# Mutating an antibody Fv against a DUF7716 domain-containing protein

The target was a DUF7716 domain-containing protein from Bacillota.

Target sequence: MGKLIELREVLLNATDFNWEDSLFLSSSEKWSLSSQCFLFNLDDLEDDEDLPKFAIDSDFIYVLSMADVQDIVDNAQQQLLKCSELELFQAFHYYIKNDAFISFT

Starting Fv, numbered sequentially along each chain: VH: EVQLVQSGAEVKKPGASVKVSCKASGYISTSDAYHWVRQAPGQGLEWIGGIRIALGKTVYRRKFQGRVTMTADTSTSTVYMELSSLRSEDTAVYYCARDRQASDDEVWGQGTLVTVSS VL: DVQVTQSPSSLSASVGDRVTITCRSSQSLEEDYNLITVSWYLHKPGKAPQLLIYETSYRYSGVPDRFSGSGSGTDFTLTISSLQPEDFATYYCMQQLFSIFTFGQGTKVEIK

Here is the predicted structure of the unmutated complex.
């Protein structure tokens, strides 16, 4: 069973997480920094599985690879002296919506 | 553990420049950001600008653009702020502070008094 | 430039009182996503400022739990739930937006 953590913890500490994992969020809510998420390495699935059982049972969906999340955070941190958690979430949201990195200029 | 030690007090005439140093007692991480904040006598705190060493990126408050330059020398673990075209209203205690990305790790220097008088 | 206004500019209170200081930004945030956060500082003469609250509501390491921060948009609050003698100081909020940092004018707290 995957441990639930807040999205803010993932964004603030992105490099502490394994880049090979996939990020899952609940499809039943509008996402925010307080959203519960879990990380799962899809290589750990059985051959006949498409999703981890916890995701199916709890209506969690794949959102991004942690490699993508780390790239989003790194891009934002290269633009600013210090990123607030709200700025990191905006970068995350923008990327999901636009398939592109945000510009803060 | 990092401690920030600033250079000593300065007395300057109007029109001159001052360069204040801020030396980290430990290793400077290139991911650290350094800020300069001042307080004039009887006044509140005022942010001047900051530098992120890894990218050479500086951001200055508009009021100071054109008069302030912030630099770093990683070989000596020292950050600098130079303020030019000094006026009497620039008399203040100048502080450096370091923060780290995605962390609540903040350290302040002891302050440097700069006095501008004729 | 953005102005950050604190209220009140000064106050006197007794040990044990609940103290509330507000911080308001002049930044316009009509339909745009609100990204303003604030930090709160305590400052005593002759000493460097001390961080109390960061990211609007997180207590800095070692800060007593009588200090709390809240707010969003352009309006933010520092609360001291039970004022102690060592809390006599000037308090500043500092807005952060796109790496521009703006201090409020300060609130002087005097203990009766």
């Amino acid at each position: 069973m995957g441990k639930l953590i807040e999205l803010r913890e993932v964004l603030l500490n992105a490099t502490d997480f394994n880049w090979e994992d996939s990020l899952f969020l609940s499809s039943s809510e509008k996402w925010s920094l307080s959203s519960q998420c879990f990380l799962f390495n899809l290589d750990d699935l059985e051959d006949d599985e498409d999703l981890p059982k916890f995701a199916i049972d709890s209506d969690f969906i794949y959102v991004l690879s942690m490699a993508d999340v780390q790239d989003i955070v790194d891009n934002a941190q290269q633009q600013l002296l210090k990123c607030s958690e709200l700025e990191l979430f905006q970068a995350f949201h923008y990327y999901i919506k636009n398939d592109a990195f945000i510009s803060f200029t | 553990e990092v401690q920030l030690v600033q250079s000593g007090a300065e007395v300057k005439k109007p029109g001159a420049s001052v360069k204040v140093s801020c030396k980290a007692s430990g290793y400077i991480s290139t991911s650290d950001a350094y800020h300069w904040v001042r307080q004039a006598p009887g006044q509140g705190l005022e942010w001047i600008g900051g530098i992120r060493i890894a990218l050479g990126k500086t951001v200055y408050r508009r009021k100071f653009q054109g008069r302030v330059t912030m630099t770093a020398d990683t070989s000596t673990s020292t950050v600098y702020m130079e303020l030019s075209s000094l006026r009497s209203e620039d008399t203040a205690v100048y502080y450096c502070a370091r923060d780290r990305q995605a962390s609540d790790d903040e350290v302040w220097g002891q302050g440097t008094l700069v006095t501008v008088s004729s | 430039d953005v102005q950050v206004t604190q209220s009140p500019s000064s106050l006197s209170a007794s040990v044990g009182d609940r103290v509330t200081i507000t911080c308001r930004s002049s930044q316009s945030l009509e339909e745009d996503y609100n990204l303003i956060t604030v930090s709160w500082y305590l400052h005593k003469p002759g000493k460097a400022p001390q961080l109390l609250i960061y990211e609007t509501s997180y207590r800095y390491s070692g800060v007593p739990d009588r200090f709390s921060g809240s707010g969003s948009g352009t309006d933010f609050t520092l609360t001291i739930s039970s004022l102690q003698p060592e809390d006599f100081a000037t308090y500043y909020c500092m807005q952060q937006l796109f790496s521009i940092f703006t201090f409020g004018q300060g609130t002087k707290v005097e203990i009766k």

All structures and changes in binding were predicted by computation, and none was checked by experiment.

## Round 1: VH Ala102→Leu / VL Ser99→Asn

VH Ala102, in CDR-H3, only grazed target Leu12 and Asn13. VL Ser99, in CDR-L3, lay against target Leu80 and Leu81 and hydrogen-bonded to the backbone of Leu81 and Lys82. The predicted effect of the pair was favorable for binding, and both mutations were kept.

The leucine packed against target Leu12 and Gln77, while the asparagine bonded to the backbone of target Gln79 and Leu81. Added nonpolar contact or better-placed hydrogen bonds could explain the gain, but neither mutation was tried alone.

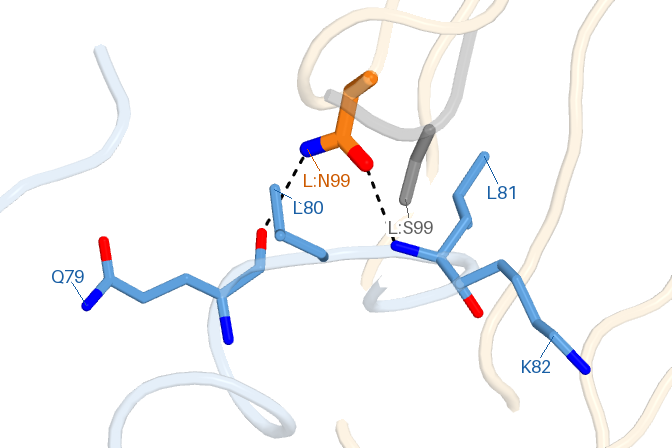
VL Ser99→Asn, with the old side chain gray, the new one orange, and target Gln79 to Lys82 blue. Dashes in these pictures mark polar contacts in a single prediction; the description keeps to bonds found in a majority of the models.

## Round 2: VL Gln96→His

VL Gln96, in CDR-L3, hydrogen-bonded to the backbone of target Lys82. With histidine, predicted association was strongly disfavored relative to the best design so far, so glutamine stayed.

The ring rested on target Lys82 and bonded to Glu87, but the backbone bond was gone. Histidine probably could not reproduce the reach of the flexible amide.

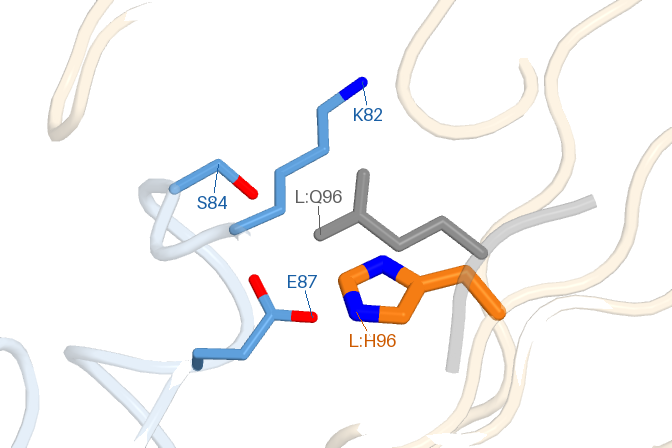
VL Gln96→His beside target Lys82, Ser84 and Glu87.

## Round 3: VL Leu35→Pro / VL Phe101→Tyr

VL Leu35, in CDR-L1, contacted target Leu86 and Gln90, and VL Phe101, in CDR-L3, contacted target Leu81. Modelled recognition was far poorer in this variant, and both mutations were dropped.

Each new side chain made only glancing contact. Losing packing against these target leucines was the likely cost, though the blame cannot be divided.

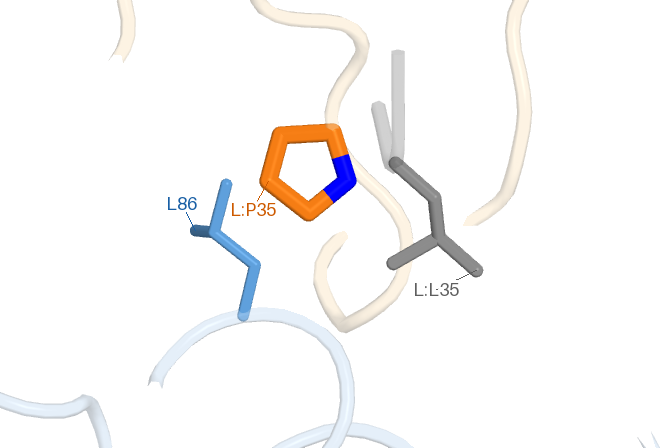
VL Leu35→Pro near target Leu86, with the old binder superimposed on the new pose.

## Round 4: VH Gly50→Arg

VH Gly50, in CDR-H2, lay just within reach of target Leu81. The computed effect of arginine was highly unfavorable for binding, and glycine was retained.

The variant could not be placed reliably on the target, leaving its contacts unknown. There may have been no room for a large, charged side chain beside target Leu81.

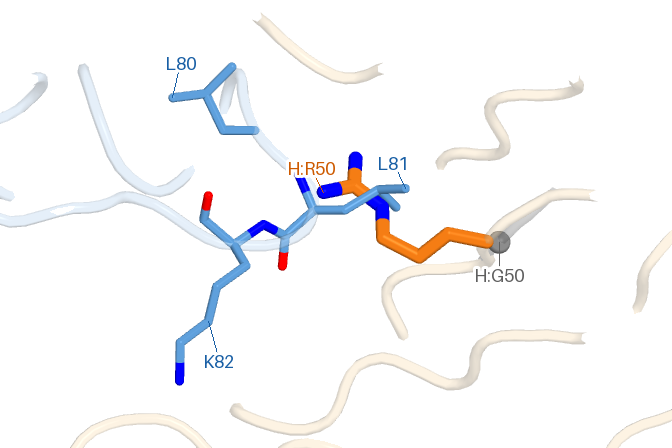
VH Gly50→Arg overlaid on the earlier design's pose, with target Leu80, Leu81 and Lys82.

## Round 5: VL Tyr58→Arg

VL Tyr58, in CDR-L2, leaned on target Glu85 and hydrogen-bonded to it. For the binder carrying arginine, predicted association was heavily disfavored, so tyrosine remained.

Arginine formed a salt bridge with target Glu85 but also approached target Arg8. Repulsion between the positive charges, together with the lost ring packing, probably outweighed the bridge.

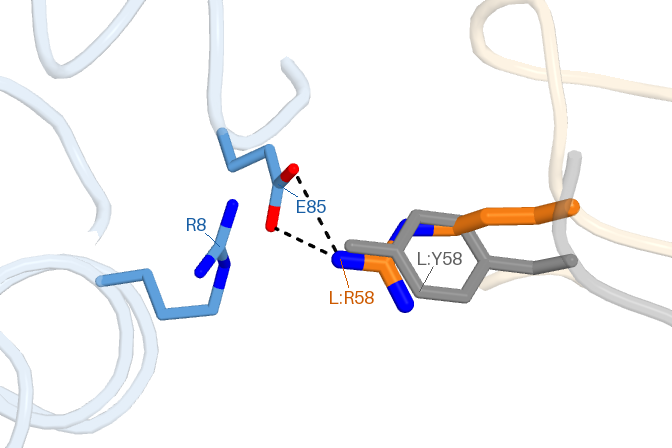
VL Tyr58→Arg with target Arg8 and Glu85.

## Round 6: VH Arg52→Asn

VH Arg52, in CDR-H2, bonded to the backbone of target Gln77 and Leu80 and packed against Leu81. In the asparagine variant, predicted recognition was much poorer than in the best design so far, and the mutation was discarded.

Asparagine scarcely reached target Leu80 and Leu81. It seemed too short to keep the hydrogen bonds and too polar to compensate through packing.

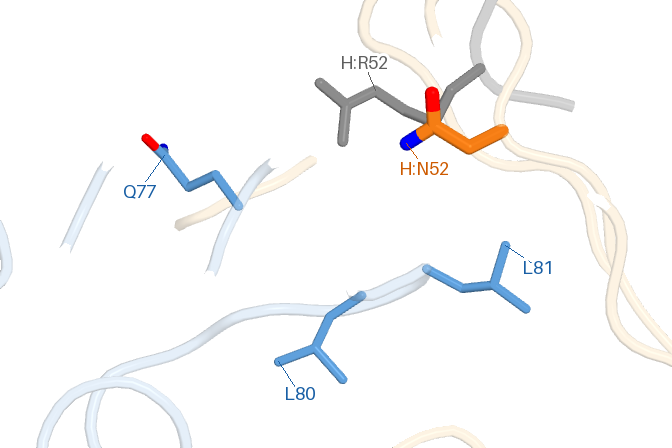
VH Arg52→Asn with target Gln77, Leu80 and Leu81.

## Round 7: VL Leu97→Lys

VL Leu97, in CDR-L3, brushed target Glu87. The modelled effect of lysine was unfavorable for binding, so leucine was kept.

Despite the nearby acid, lysine found no lasting target contact, and neighboring VL Phe98 lost its backbone hydrogen bond to target Glu87. The leucine may have helped position the loop.

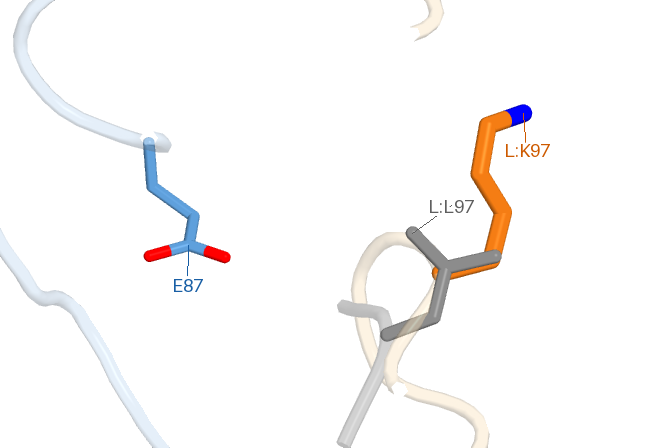
VL Leu97→Lys near target Glu87.

## Round 8: VL Ile36→Trp

VL Ile36, in CDR-L1, had only marginal contact with target Leu86. With tryptophan, association was predicted to be strongly disfavored, and isoleucine stayed.

Tryptophan touched that leucine just as lightly, so the contacts did not explain the result. Its bulk might have strained the antibody's own loop.

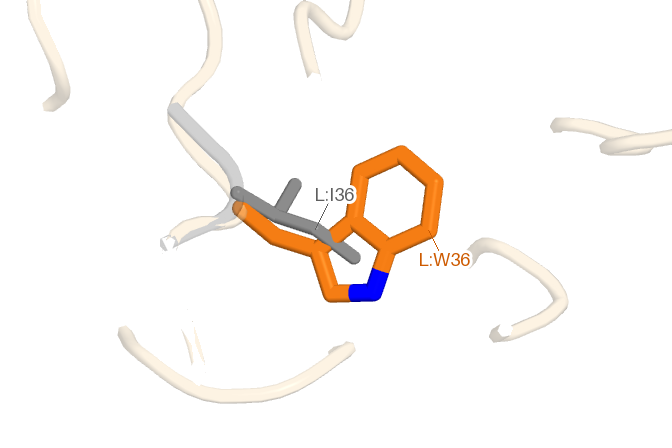
VL Ile36→Trp, with no target residue near enough to be shown.

## Round 9: VH Asp104→Pro

VH Asp104, in CDR-H3, had no persistent contact with the target. In the proline variant, predicted recognition improved over the best design so far, and the mutation was carried forward.

Proline itself only skimmed target Lys82, but VH Asp99 gained a salt bridge to that lysine, and VH Gln101 rearranged its hydrogen bonds. Stiffening the loop or removing a competing negative charge may have helped these neighbors engage.

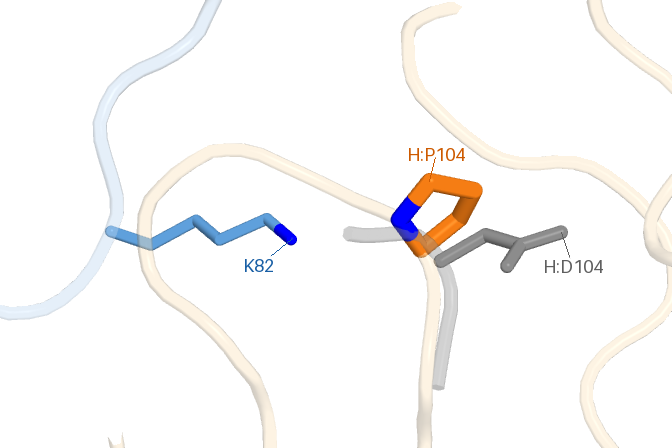
VH Asp104→Pro near target Lys82.

## Round 10: VH Asp99→Tyr / VL Phe98→Leu

VH Asp99, in CDR-H3, held the salt bridge to target Lys82. VL Phe98 packed against target Glu87 and Phe104, and its backbone bonded to that glutamate. The computed effect of the pair was very unfavorable for binding, and neither was adopted.

Tyrosine still touched target Lys82 but could not pair with its charge, while leucine kept only the contact with target Phe104. Either loss could have been responsible.

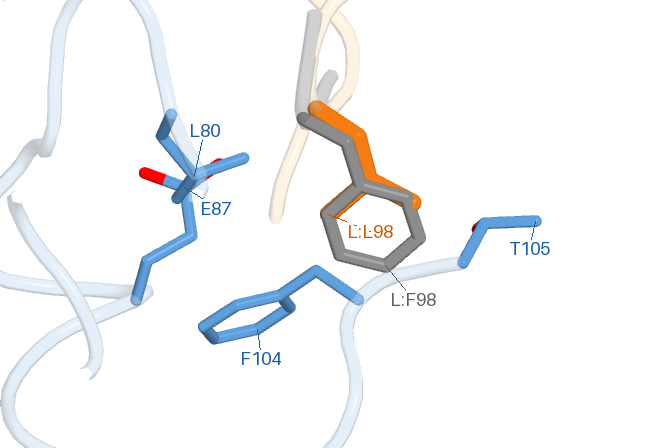
VL Phe98→Leu with target Leu80, Glu87, Phe104 and Thr105.

## Round 11: VH Leu102→Phe / VH Ser103→Tyr

VH Leu102 by now sat against target Val73, Gln77 and Cys83, and the backbone of VH Ser103 bonded to target Lys82. For the binder carrying both aromatics, modelled association was disfavored, and the pair was set aside.

Phenylalanine contacted target Leu12, Val73, Gln77 and Leu88, while tyrosine touched Leu12 and bonded to Asn13. However, the bond to target Lys82 disappeared, and VH Gln101 let go of target Gln77. One or both rings may have displaced the loop.

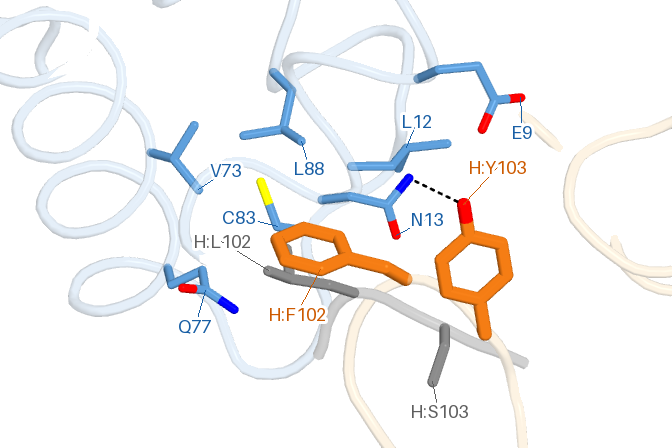
VH Leu102→Phe / VH Ser103→Tyr among target residues including Leu12, Asn13, Val73, Gln77 and Leu88.

## Round 12: VH Arg52→Ile

VH Arg52 still bonded to the backbone of target Gln77 and lay against Leu81. In the isoleucine variant, recognition was predicted to improve, and this became the best design so far.

Isoleucine gave up the hydrogen bond but packed along target Gln79, Leu80 and Leu81. Set beside the asparagine result, this suggested that a shorter side chain could serve here if it supplied enough nonpolar surface.

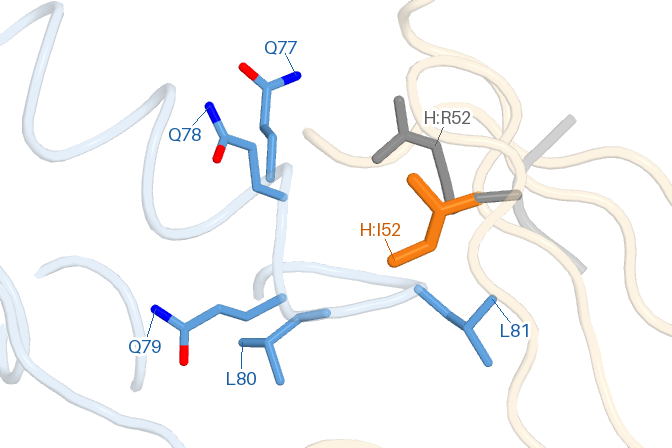
VH Arg52→Ile alongside target Gln77 to Leu81.

## Round 13: VH Leu102→Trp

VH Leu102 nestled among target Val73, Gln77, Cys83 and Leu88. The predicted effect of tryptophan was sharply unfavorable for binding, so leucine remained.

Of those partners, tryptophan kept only Gln77, and was probably too large for the site. New contacts elsewhere, including a salt bridge from VL Asp32 to target Lys97, apparently did not compensate.

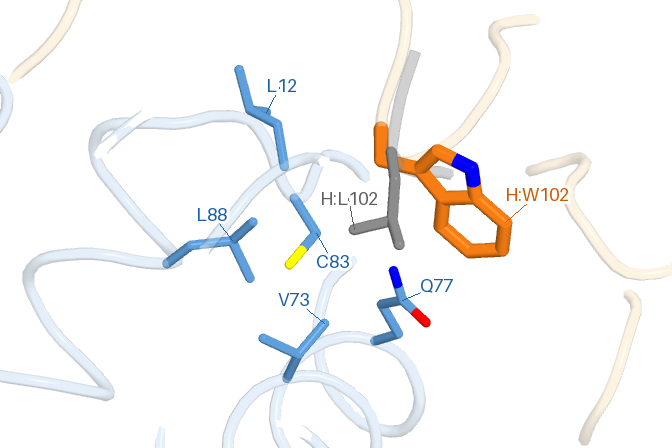
VH Leu102→Trp with target Leu12, Val73, Gln77, Cys83 and Leu88.

## Round 14: VL Asn99→Met

VL Asn99 bonded to the backbone of target Gln79 and Leu81 and rested against Leu80 and Leu81. With methionine, computed association was greatly disfavored, and asparagine was retained.

Methionine touched target Leu80 and Thr105 but made no hydrogen bonds. Both serine and asparagine had bonded to the target backbone, so this position likely called for a polar group.

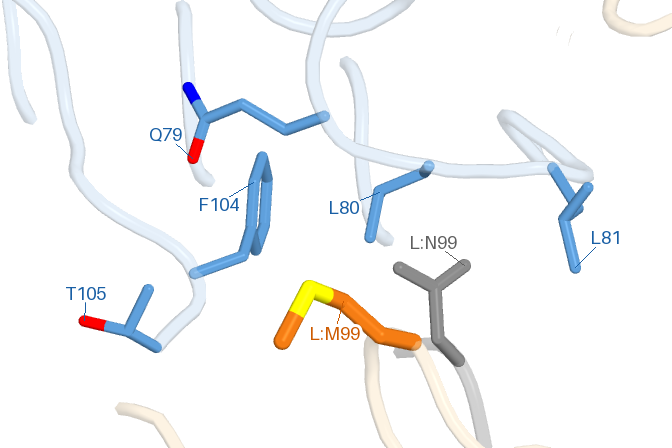
VL Asn99→Met with target Gln79, Leu80, Leu81, Phe104 and Thr105.

## Round 15: VH Ser31→Thr

VH Ser31, in CDR-H1, lightly touched target Gln77. In the threonine variant, predicted recognition was about equal to that of the best design so far, which was left unchanged.

Threonine made the same faint contact, so its extra methyl group probably had little to engage.

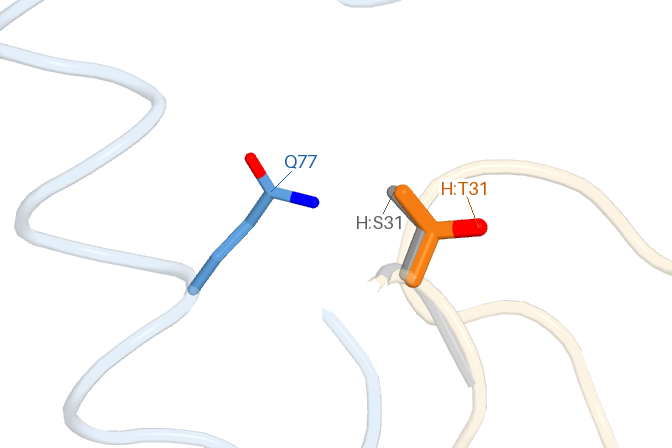
VH Ser31→Thr near target Gln77.

## The resulting design

The best design overall came from round 12 and carried VH Arg52→Ile / VH Ala102→Leu / VH Asp104→Pro / VL Ser99→Asn. It was predicted to bind far better than the starting Fv, and its interface was modelled with confidence.

Final sequence: VH: EVQLVQSGAEVKKPGASVKVSCKASGYISTSDAYHWVRQAPGQGLEWIGGIIIALGKTVYRRKFQGRVTMTADTSTSTVYMELSSLRSEDTAVYYCARDRQLSPDEVWGQGTLVTVSS VL: DVQVTQSPSSLSASVGDRVTITCRSSQSLEEDYNLITVSWYLHKPGKAPQLLIYETSYRYSGVPDRFSGSGSGTDFTLTISSLQPEDFATYYCMQQLFNIFTFGQGTKVEIK

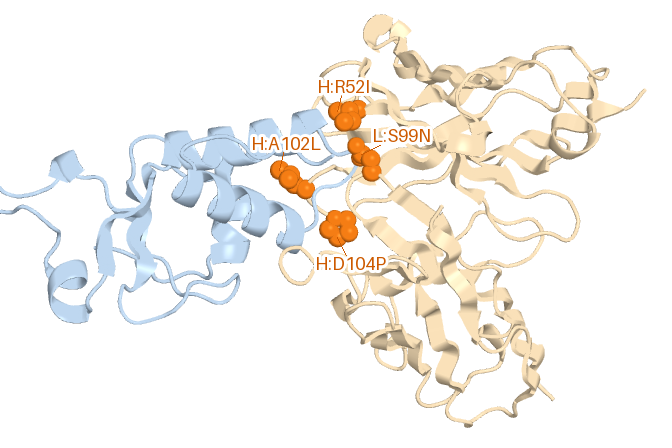
The whole final complex, with the target pale blue, the binder pale orange and the mutated side chains as orange spheres.

## What this target wants from a binder

The predictions favor a binder built around the target loop from Leu80 to Ser84. Target Leu81 suits nonpolar neighbors such as VH Ile52, VH Trp47, VH Val59 and VL Phe101. Target Lys82 suits an acidic partner at VH 99, apparently helped by proline at VH 104. The backbone in and beside this loop calls for hydrogen-bonding amides at VH 101, VL 96 and VL 99.

Around that center, the models favor a medium-sized hydrophobic residue at VH 102, facing target Val73 and Leu88, and tyrosine at VL 58, facing target Glu85. VL Leu35 and VL Phe98 also appear worth keeping, although each was changed only as part of a pair.

The predictions argue against arginine at VH 50 or VL 58, a short polar residue at VH 52, tryptophan at VH 102, and giving up the backbone bonds made by VL 96 and VL 99. They also counsel care at VL 36 and VL 97, where residues that hardly met the target were still costly to replace.